Q: The target is the flagellar export protein FliJ from Alphaproteobacteria: MTLIPRKQAAQLQTLVGIKRQKAEQDMLSLQMEVRRIEAEIAAISENLKALDRTGEEYDGASLARRHGAVERMIAEIDRRKAELAARQAELAAAREALKRVMHSEDRISDL

The starting binder is an antibody Fv with a heavy and a light chain: VH: QITLKESGPTLVKPTQTLTLTCTVSGFSLTDDHVHWIRQPPGKALEWLGVIFRLGITNYNAAFMSRLTITKDNSKNQVVLTMNNMDPVDTATYYCARSTAYSLTADYWGQGTLVTVSS VL: DIQMTQSPSSLSASVGDRVTITCKASQDVSQLVAWYQQKPGKAPKLLIYDASNRYTGVPDRFSGSGYGTDFTFTISSLQPEDIATYFCQQVYTRPLTFGQGTKLEIK

Co-folded model of the target and the binder:
């Protein structure tokens, strides 16, 4: 069993605490970004459903505008889904990083 | 204008540690992600890992026991460290950028060939 | 790991021909597939992202399509400068795996 000098142990505790706070902030920031993108997708999806339920016009110009709007909404959903996947990958990595820092903090506390 | 350039030793001996530096220009390492990818001669590209804009890392599980990616945002440098090199690790090593909104690599470095031989 | 199975492995065609390369993912990757061109001794260049979007500066003759597991890359009229190896990549989940490549040659 190796004893760590008191000054070195206190310095380790402070450094791990700073790393934990950063890991928590990064994870929370990424969670907020994910929730924003999910809300944007949901909002576009509701607008798309609204076009199906009400106000449909069947003259040639009105039908062309409706098809153009639907195509743009679908493309926008797809773009946001791609962004969501990238943010979710980043968030998953942030959660793993936080778990590692919390595990390290527990080990230092047991010294 | 966006560039990435790999630098480091081109010859290492088995069991040695490889250290490669990717120097970037035309974008900030706080805005975008940087990937490391390698290609053994005549073979497919192999994704090694990514360091995200926030400094968080994600590794290919096949390499994670001996692979470390770090960065220094102020020096525009991303560093790959790979321990316990073996002749099968002989490859061209690339760093590549992806935007904050994607994991697709749109800008690549020229690559550097690393030969591992006894 | 998601396997990206690319076919054919090599292909010989004439200038002006329509060329089609396919990539099959071992599981659903949504639209999150990229296509790259790699010339000998050079780094890959991005051509197509999110299955069907041409990257900036990529000629109109290059296109892509697909969703889920089946992806297609097409050169509508082959040019001499298109001699290269072409790779697909999934960017859905780690590891971000590449296809084995398709070597394209001109007759």
């Amino acid at each position: 069993m190796t004893l760590i000098p008191r000054k070195q142990a206190a310095q380790l505790q402070t450094l791990v605490g700073i790393k934990r706070q950063k890991a928590e902030q990064d994870m929370l920031s990424l969670q907020m970004e994910v929730r924003r993108i999910e809300a944007e997708i949901a909002a576009i999806s509701e607008n798309l459903k609204a076009l199906d339920r009400t106000g449909e016009e069947y003259d040639g110009a009105s039908l062309a505008r409706r098809h153009g709007a639907v195509e743009r909404m679908i493309a926008e959903i797809d773009r946001r889904k791609a962004e969501l996947a990238a943010r979710q990958a980043e968030l998953a990595a942030a959660r793993e990083a936080l778990k590692r820092v919390m595990h390290s903090e527990d080990r230092i506390s047991d010294l | 204008q966006i560039t990435l350039k790999e630098s480091g030793p081109t010859l290492v001996k088995p069991t040695q540690t490889l250290t490669l530096t990717c120097t970037v220009s035309g974008f900030s390492l706080t805005d975008d992600h940087v990937h490391w990818i390698r290609q053994p001669p005549g073979k497919a590209l192999e994704w090694l890992g990514v360091i995200f804009r926030l400094g968080i890392t994600n590794y290919n599980a096949a390499f994670m026991s001996r692979l470390t990616i770090t960065k220094d945002n102020s020096k525009n440098q991303v560093v790959l460290t790979m321990n316990n090199m073996d002749p099968v690790d002989t490859a061209t090593y690339y760093c590549a950028r992806s935007t904050a909104y994607s994991l697709t690599a749109d800008y690549w470095g020229q690559g550097t060939l690393v030969t591992v031989s006894s | 790991d998601i396997q990206m199975t690319q076919s054919p492995s090599s292909l010989s065609a004439s200038v002006g021909d329509r060329v089609t390369i396919t990539c099959k993912a071992s599981q659903d990757v949504s639209q999150l597939v990229a296509w790259y061109q790699q010339k000998p001794g050079k780094a890959p260049k991005l051509l197509i992202y999110d299955a069907s979007n041409r990257y900036t500066g990529v000629p109109d003759r290059f296109s892509g399509s697909g969703y889920g597991t089946d992806f297609t890359f097409t050169i509508s009229s082959l040019q001499p400068e298109d001699i290269a190896t072409y790779f697909c990549q999934q960017v859905y989940t780690r590891p971000l795996t590449f296809g084995q490549g398709t070597k394209l040659e001109i007759k």

Where do they meet?

A: On a helical surface of FliJ, spanning Lys22 to Glu33 and Asp78 to Ala97, where small alanines lie among charged side chains. Heavy CDR-H2 and CDR-H3 make most of the contacts, with light CDR-L1 and CDR-L3 assisting. Residues are numbered sequentially along each chain. All structures and outcomes here are computed rather than measured, so real binding may differ.

Q: Each trial is compared with the parent sequence, the best design so far. Is heavy F52K tighter, looser or the same?

A: Far looser, by prediction. Heavy Phe52 in CDR-H2 rests against target Glu90 and Ala93. With lysine, the antibody cannot be placed reliably. A flexible, charged chain probably makes a poor substitute for the flat ring, even beside a glutamate.

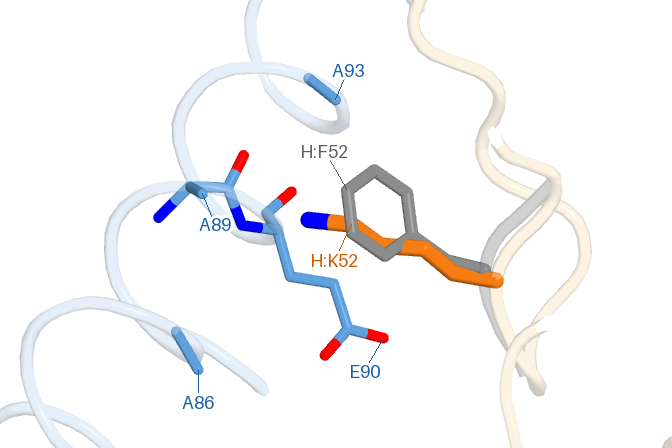
Heavy F52K is overlaid on the parent's pose, with the old side chain gray, the new one orange, and target Ala86, Ala89, Glu90 and Ala93 blue. These views use one predicted model apiece and draw its polar contacts as dashes; the text counts only contacts that most of the models share.

Q: Which binds more strongly, heavy L54I or the parent sequence?

A: The parent is predicted to. Heavy Leu54 lies against target Asp26 and Leu30, and its backbone hydrogen-bonds to target Lys22. Isoleucine keeps the packing but loses that bond, and heavy Asn58 comes away from target Ala93. Branching nearer the backbone may shift CDR-H2.

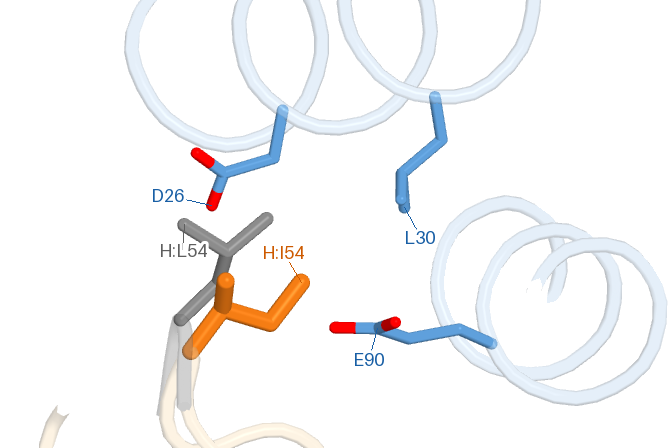
Heavy L54I is shown with target Asp26, Leu30 and Glu90.

Q: Where does heavy T57N stand?

A: Level with the parent in predicted binding, so threonine stays. Either residue at this CDR-H2 position only grazes target Ala93, which suggests there is little to gain or lose.

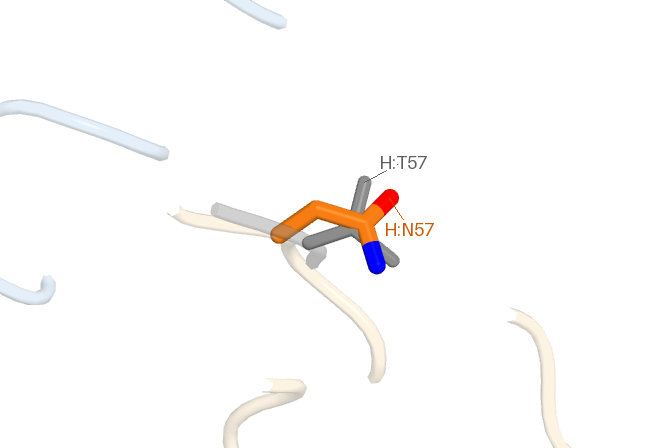
Heavy T57N is shown with no target residue near enough to draw.

Q: What is the verdict on heavy L103F?

A: Much looser binding is expected. Heavy Leu103 in CDR-H3 sits against target Ala86, whereas phenylalanine yields no dependable arrangement of the complex. Both are hydrophobic, so the ring may simply be too bulky this close to the helix.

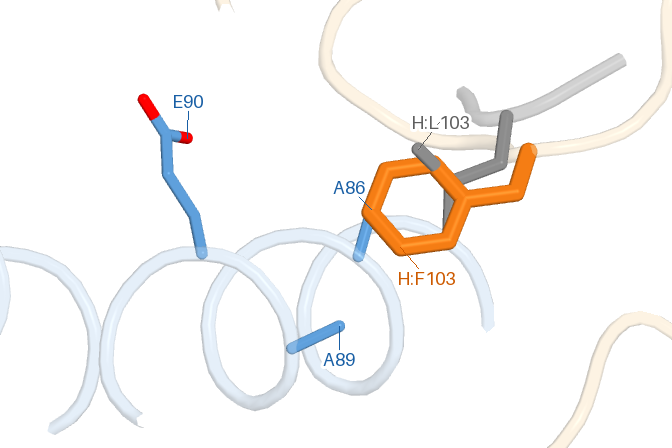
Heavy L103F appears beside target Ala86, Ala89 and Glu90.

Q: How does heavy I56R rank against the parent sequence?

A: The parent is modelled as far stronger. Heavy Ile56 in CDR-H2 covers target Ala93 and Ala94. The arginine variant's placement is uncertain, but alanine methyl groups would offer a charge nothing in return for the water it sheds.

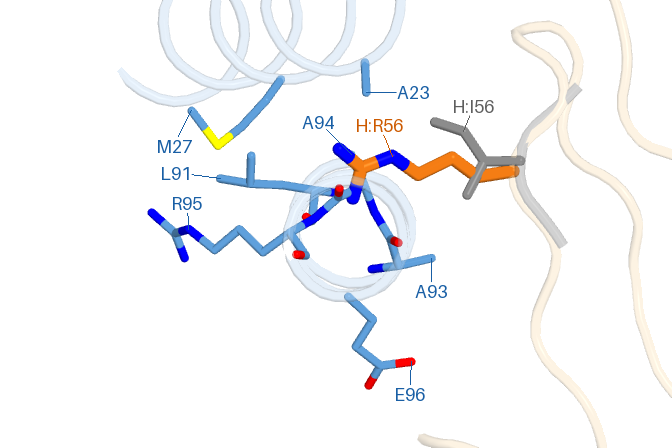
Heavy I56R is overlaid on the parent's pose near target Ala23, Ala93, Ala94 and Glu96.

Q: Where does light Q31G fall?

A: Behind the parent in the prediction. Light Gln31 in CDR-L1 hydrogen-bonds to the backbone of target Asp78. Glycine has no side chain to span that gap and makes no lasting contact, which likely explains the decline.

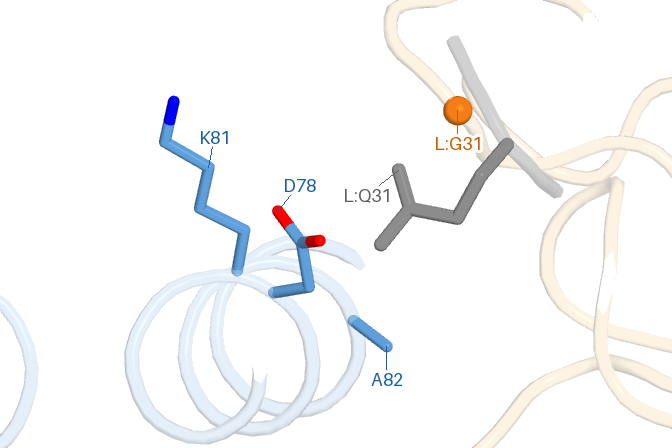
Light Q31G is shown with target Asp78, Lys81 and Ala82.

Q: Does light D50E tighten binding, loosen it or leave it alone?

A: Computed binding is about the same. Light Asp50 in CDR-L2 just brushes target Ala82, and the longer glutamate settles against it. That closer contact brings no evident benefit, and the mutation is not kept.

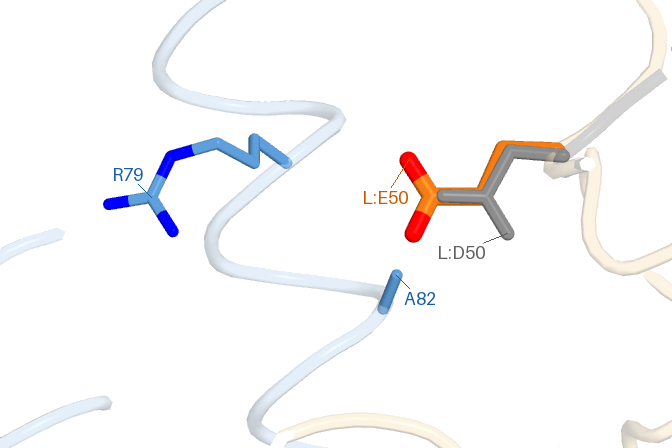
Light D50E appears beside target Arg79 and Ala82.

Q: Which is stronger, heavy Y101D or the parent sequence?

A: The variant is predicted to be stronger, and it becomes the parent. Heavy Tyr101 in CDR-H3 leans on target Glu83. Aspartate keeps that contact and adds a salt bridge to target Arg87. Engaging the arginine apparently outweighs placing a negative charge near Glu83.

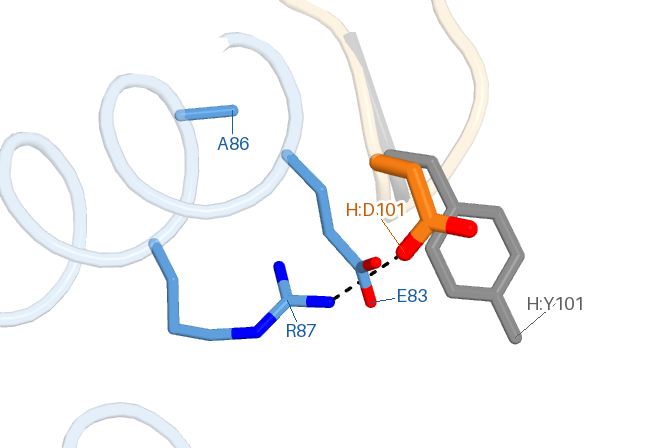
Heavy Y101D is shown with target Glu83, Ala86 and Arg87.

Q: Where does heavy F52R stand against this parent?

A: Far behind in predicted binding. Arginine replaces the ring that lay on target Glu90 and Ala93, and no trustworthy bound arrangement emerges. Together with the lysine result, this suggests that the position depends on packing that a positive side chain cannot supply.

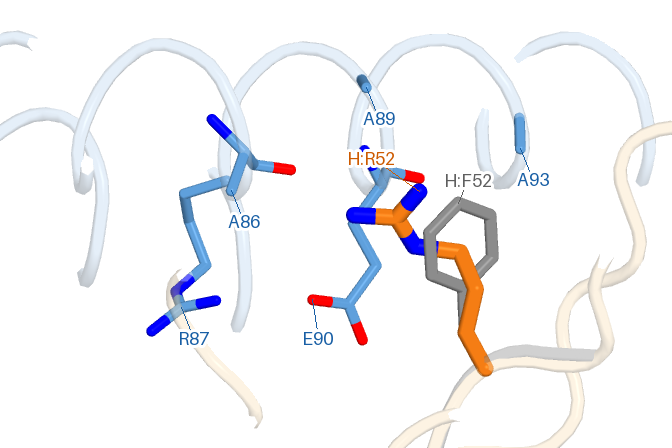
Heavy F52R is overlaid on the parent's pose near target Ala89, Glu90 and Ala93.

Q: Is heavy R53K tighter, looser or unchanged?

A: Looser, as modelled. Heavy Arg53 in CDR-H2 forms salt bridges with target Glu33 and Glu90. Lysine loses them while remaining near the like-charged target Arg87, and the bond from heavy Leu54 to target Lys22 also goes. Arginine's longer reach and broad charged tip probably let it span the glutamates as lysine cannot.

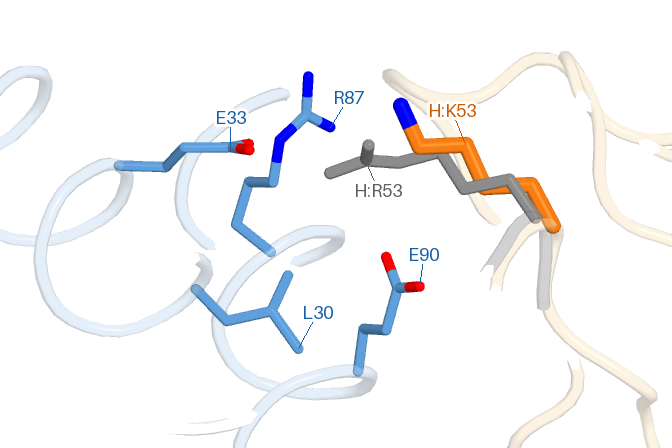
Heavy R53K appears among target Leu30, Glu33, Arg87 and Glu90.

Q: How does heavy D31S compare with the parent sequence?

A: It is expected to bind more strongly and is carried forward. Neither residue at this CDR-H1 position contacts the target consistently, so contacts do not explain the gain. Removing a negative charge might reduce longer-range repulsion from this acidic site.

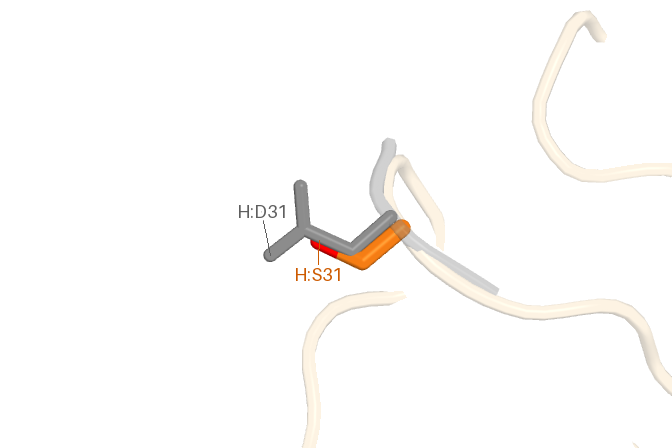
Heavy D31S is shown with no target residue close enough to include.

Q: Where does heavy L103V place?

A: Behind the parent, by prediction. Heavy Leu103 fits against target Ala86, which the shorter valine hardly reaches. Since phenylalanine also fares poorly, leucine's size and shape seem to matter as well as its hydrophobicity.

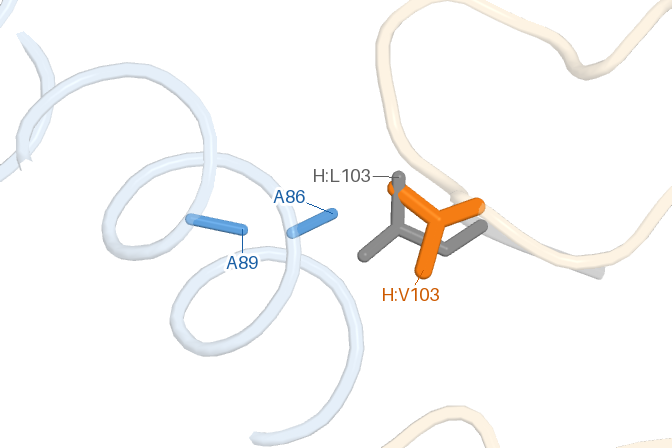
Heavy L103V is shown with target Ala86 and Ala89.

Q: What is the verdict on heavy I56Y?

A: Tighter in the prediction, making it the new parent. Tyrosine keeps isoleucine's contacts with target Ala93 and Ala94, extends to Ala23, Asp26 and Ala97, and hydrogen-bonds to Asp26. Small alanines plausibly leave room for a broad, uncharged ring, while its hydroxyl suits the aspartate.

Elsewhere, heavy Phe52 and Leu103 gain contact with target Ala89, and the backbones of heavy Asp101 and target Glu83 form a hydrogen bond. Heavy Asn58 loses touch with target Ala93, so that contact seems dispensable.

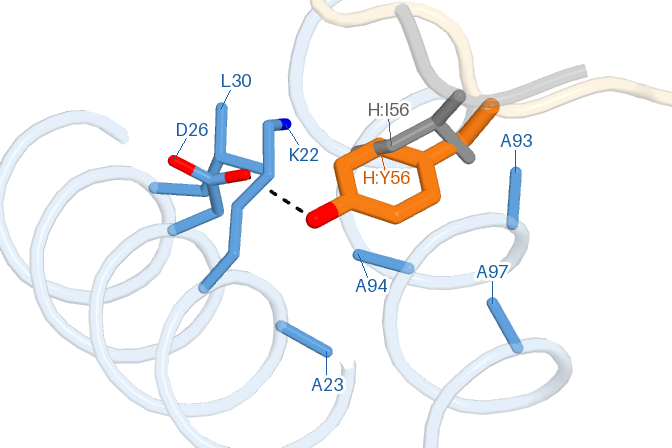
Heavy I56Y appears among target Ala23, Asp26, Ala93, Ala94 and Ala97.

Q: Which binds more strongly, heavy R53Q or the parent sequence?

A: The parent, by a wide predicted margin. Neutral glutamine cannot reproduce the salt bridges from heavy Arg53 to target Glu33 and Glu90, and the variant has no well-defined position on the target. Alongside the lysine trial, this suggests that both charge and geometry count.

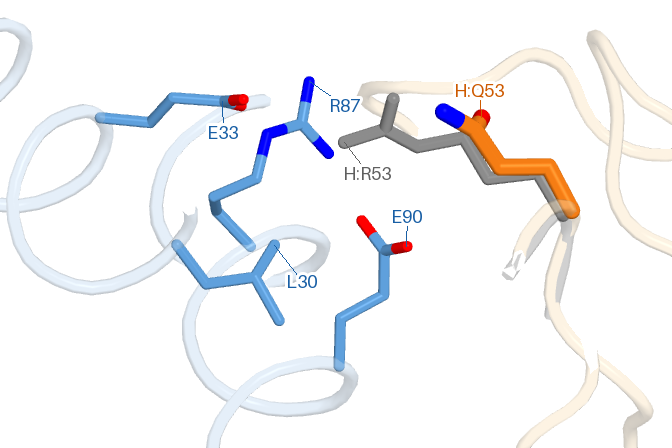
Heavy R53Q is overlaid on the parent's pose near target Leu30, Glu33, Arg87 and Glu90.

Q: Where does light Q31G stand when made in the current parent?

A: Far behind in computed binding. Light Gln31 now rests against target Asp78 as well as bonding to its backbone, and glycine does neither. The heavy chain also suffers: Arg53 loses its bridge to target Glu33, and Leu54 loses its bond to target Lys22 and its packing against Asp26. The glutamine may help hold the whole Fv in position.

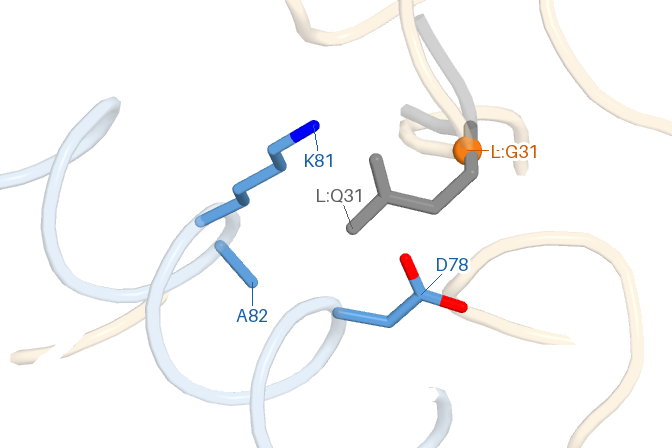
Light Q31G appears beside target Asp78, Lys81 and Ala82.

Q: Is light S30G tighter, looser or the same?

A: About the same, as modelled, so serine stays. Light Ser30 only skims target Lys81, and glycine makes no persistent contact. This CDR-L1 side chain seems to contribute much less than the neighbouring glutamine.

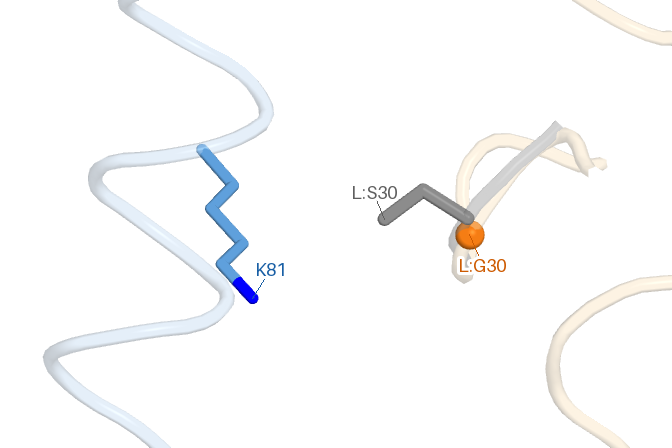
Light S30G is shown with target Lys81.

Q: How does heavy D101N rank against the parent sequence?

A: They look equivalent in the prediction, and aspartate is retained. Asparagine keeps the packing and backbone bond with target Glu83, while a hydrogen bond replaces the salt bridge to target Arg87. Relief from repulsion by Glu83 may offset the weaker attraction, so a short polar partner for Arg87 appears sufficient.

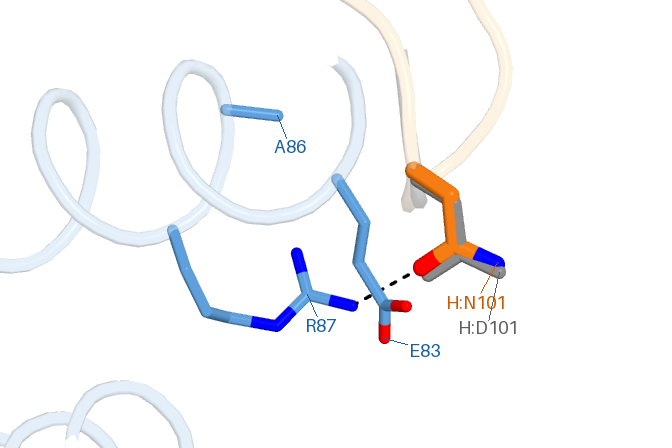
Heavy D101N appears beside target Glu83, Ala86 and Arg87.

Q: Which design ranks highest overall?

A: The one carrying heavy Y101D, D31S and I56Y, which is predicted to bind far better than the start and has a confidently modelled interface. Its sequence is: VH: QITLKESGPTLVKPTQTLTLTCTVSGFSLTSDHVHWIRQPPGKALEWLGVIFRLGYTNYNAAFMSRLTITKDNSKNQVVLTMNNMDPVDTATYYCARSTADSLTADYWGQGTLVTVSS VL: DIQMTQSPSSLSASVGDRVTITCKASQDVSQLVAWYQQKPGKAPKLLIYDASNRYTGVPDRFSGSGYGTDFTFTISSLQPEDIATYFCQQVYTRPLTFGQGTKLEIK

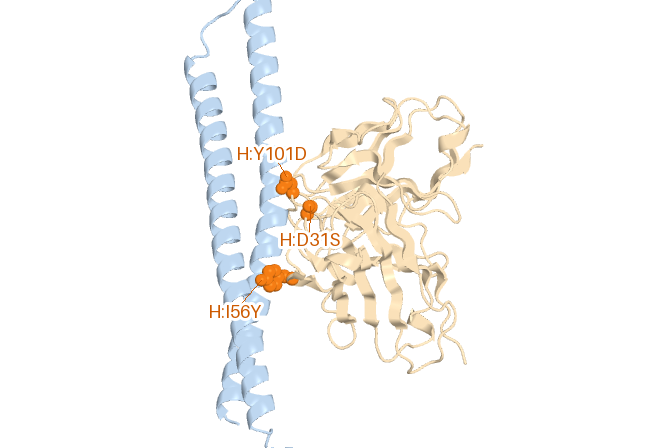
The final complex shows the target in pale blue and the binder in pale orange, with the side chains changed by heavy D31S, I56Y and Y101D as orange spheres.

Q: What does this target want from a binder?

A: In heavy CDR-H2, the predictions favor aromatic rings over the alanine-rich surface: Phe52, and Tyr56 with its bond to target Asp26. They also favor heavy Arg53 bridging target Glu33 and Glu90, and leucine over isoleucine at heavy 54. In CDR-H3, they prefer aspartate or asparagine at heavy 101, facing target Arg87, and leucine at heavy 103. Light Gln31 appears to anchor the binder at target Asp78, and serine is preferred to aspartate at heavy 31. Light Leu32, Tyr67 and Arg94 and heavy His33 and Ala100 also meet the target, though no trial tests them.

The predictions argue against positive charges at heavy 52 or 56, lysine or glutamine at heavy 53, a larger or smaller side chain at heavy 103, and glycine at light 31. They are indifferent to the modest mutations tried at heavy 57, light 30 and light 50, where the original residues only brush the target.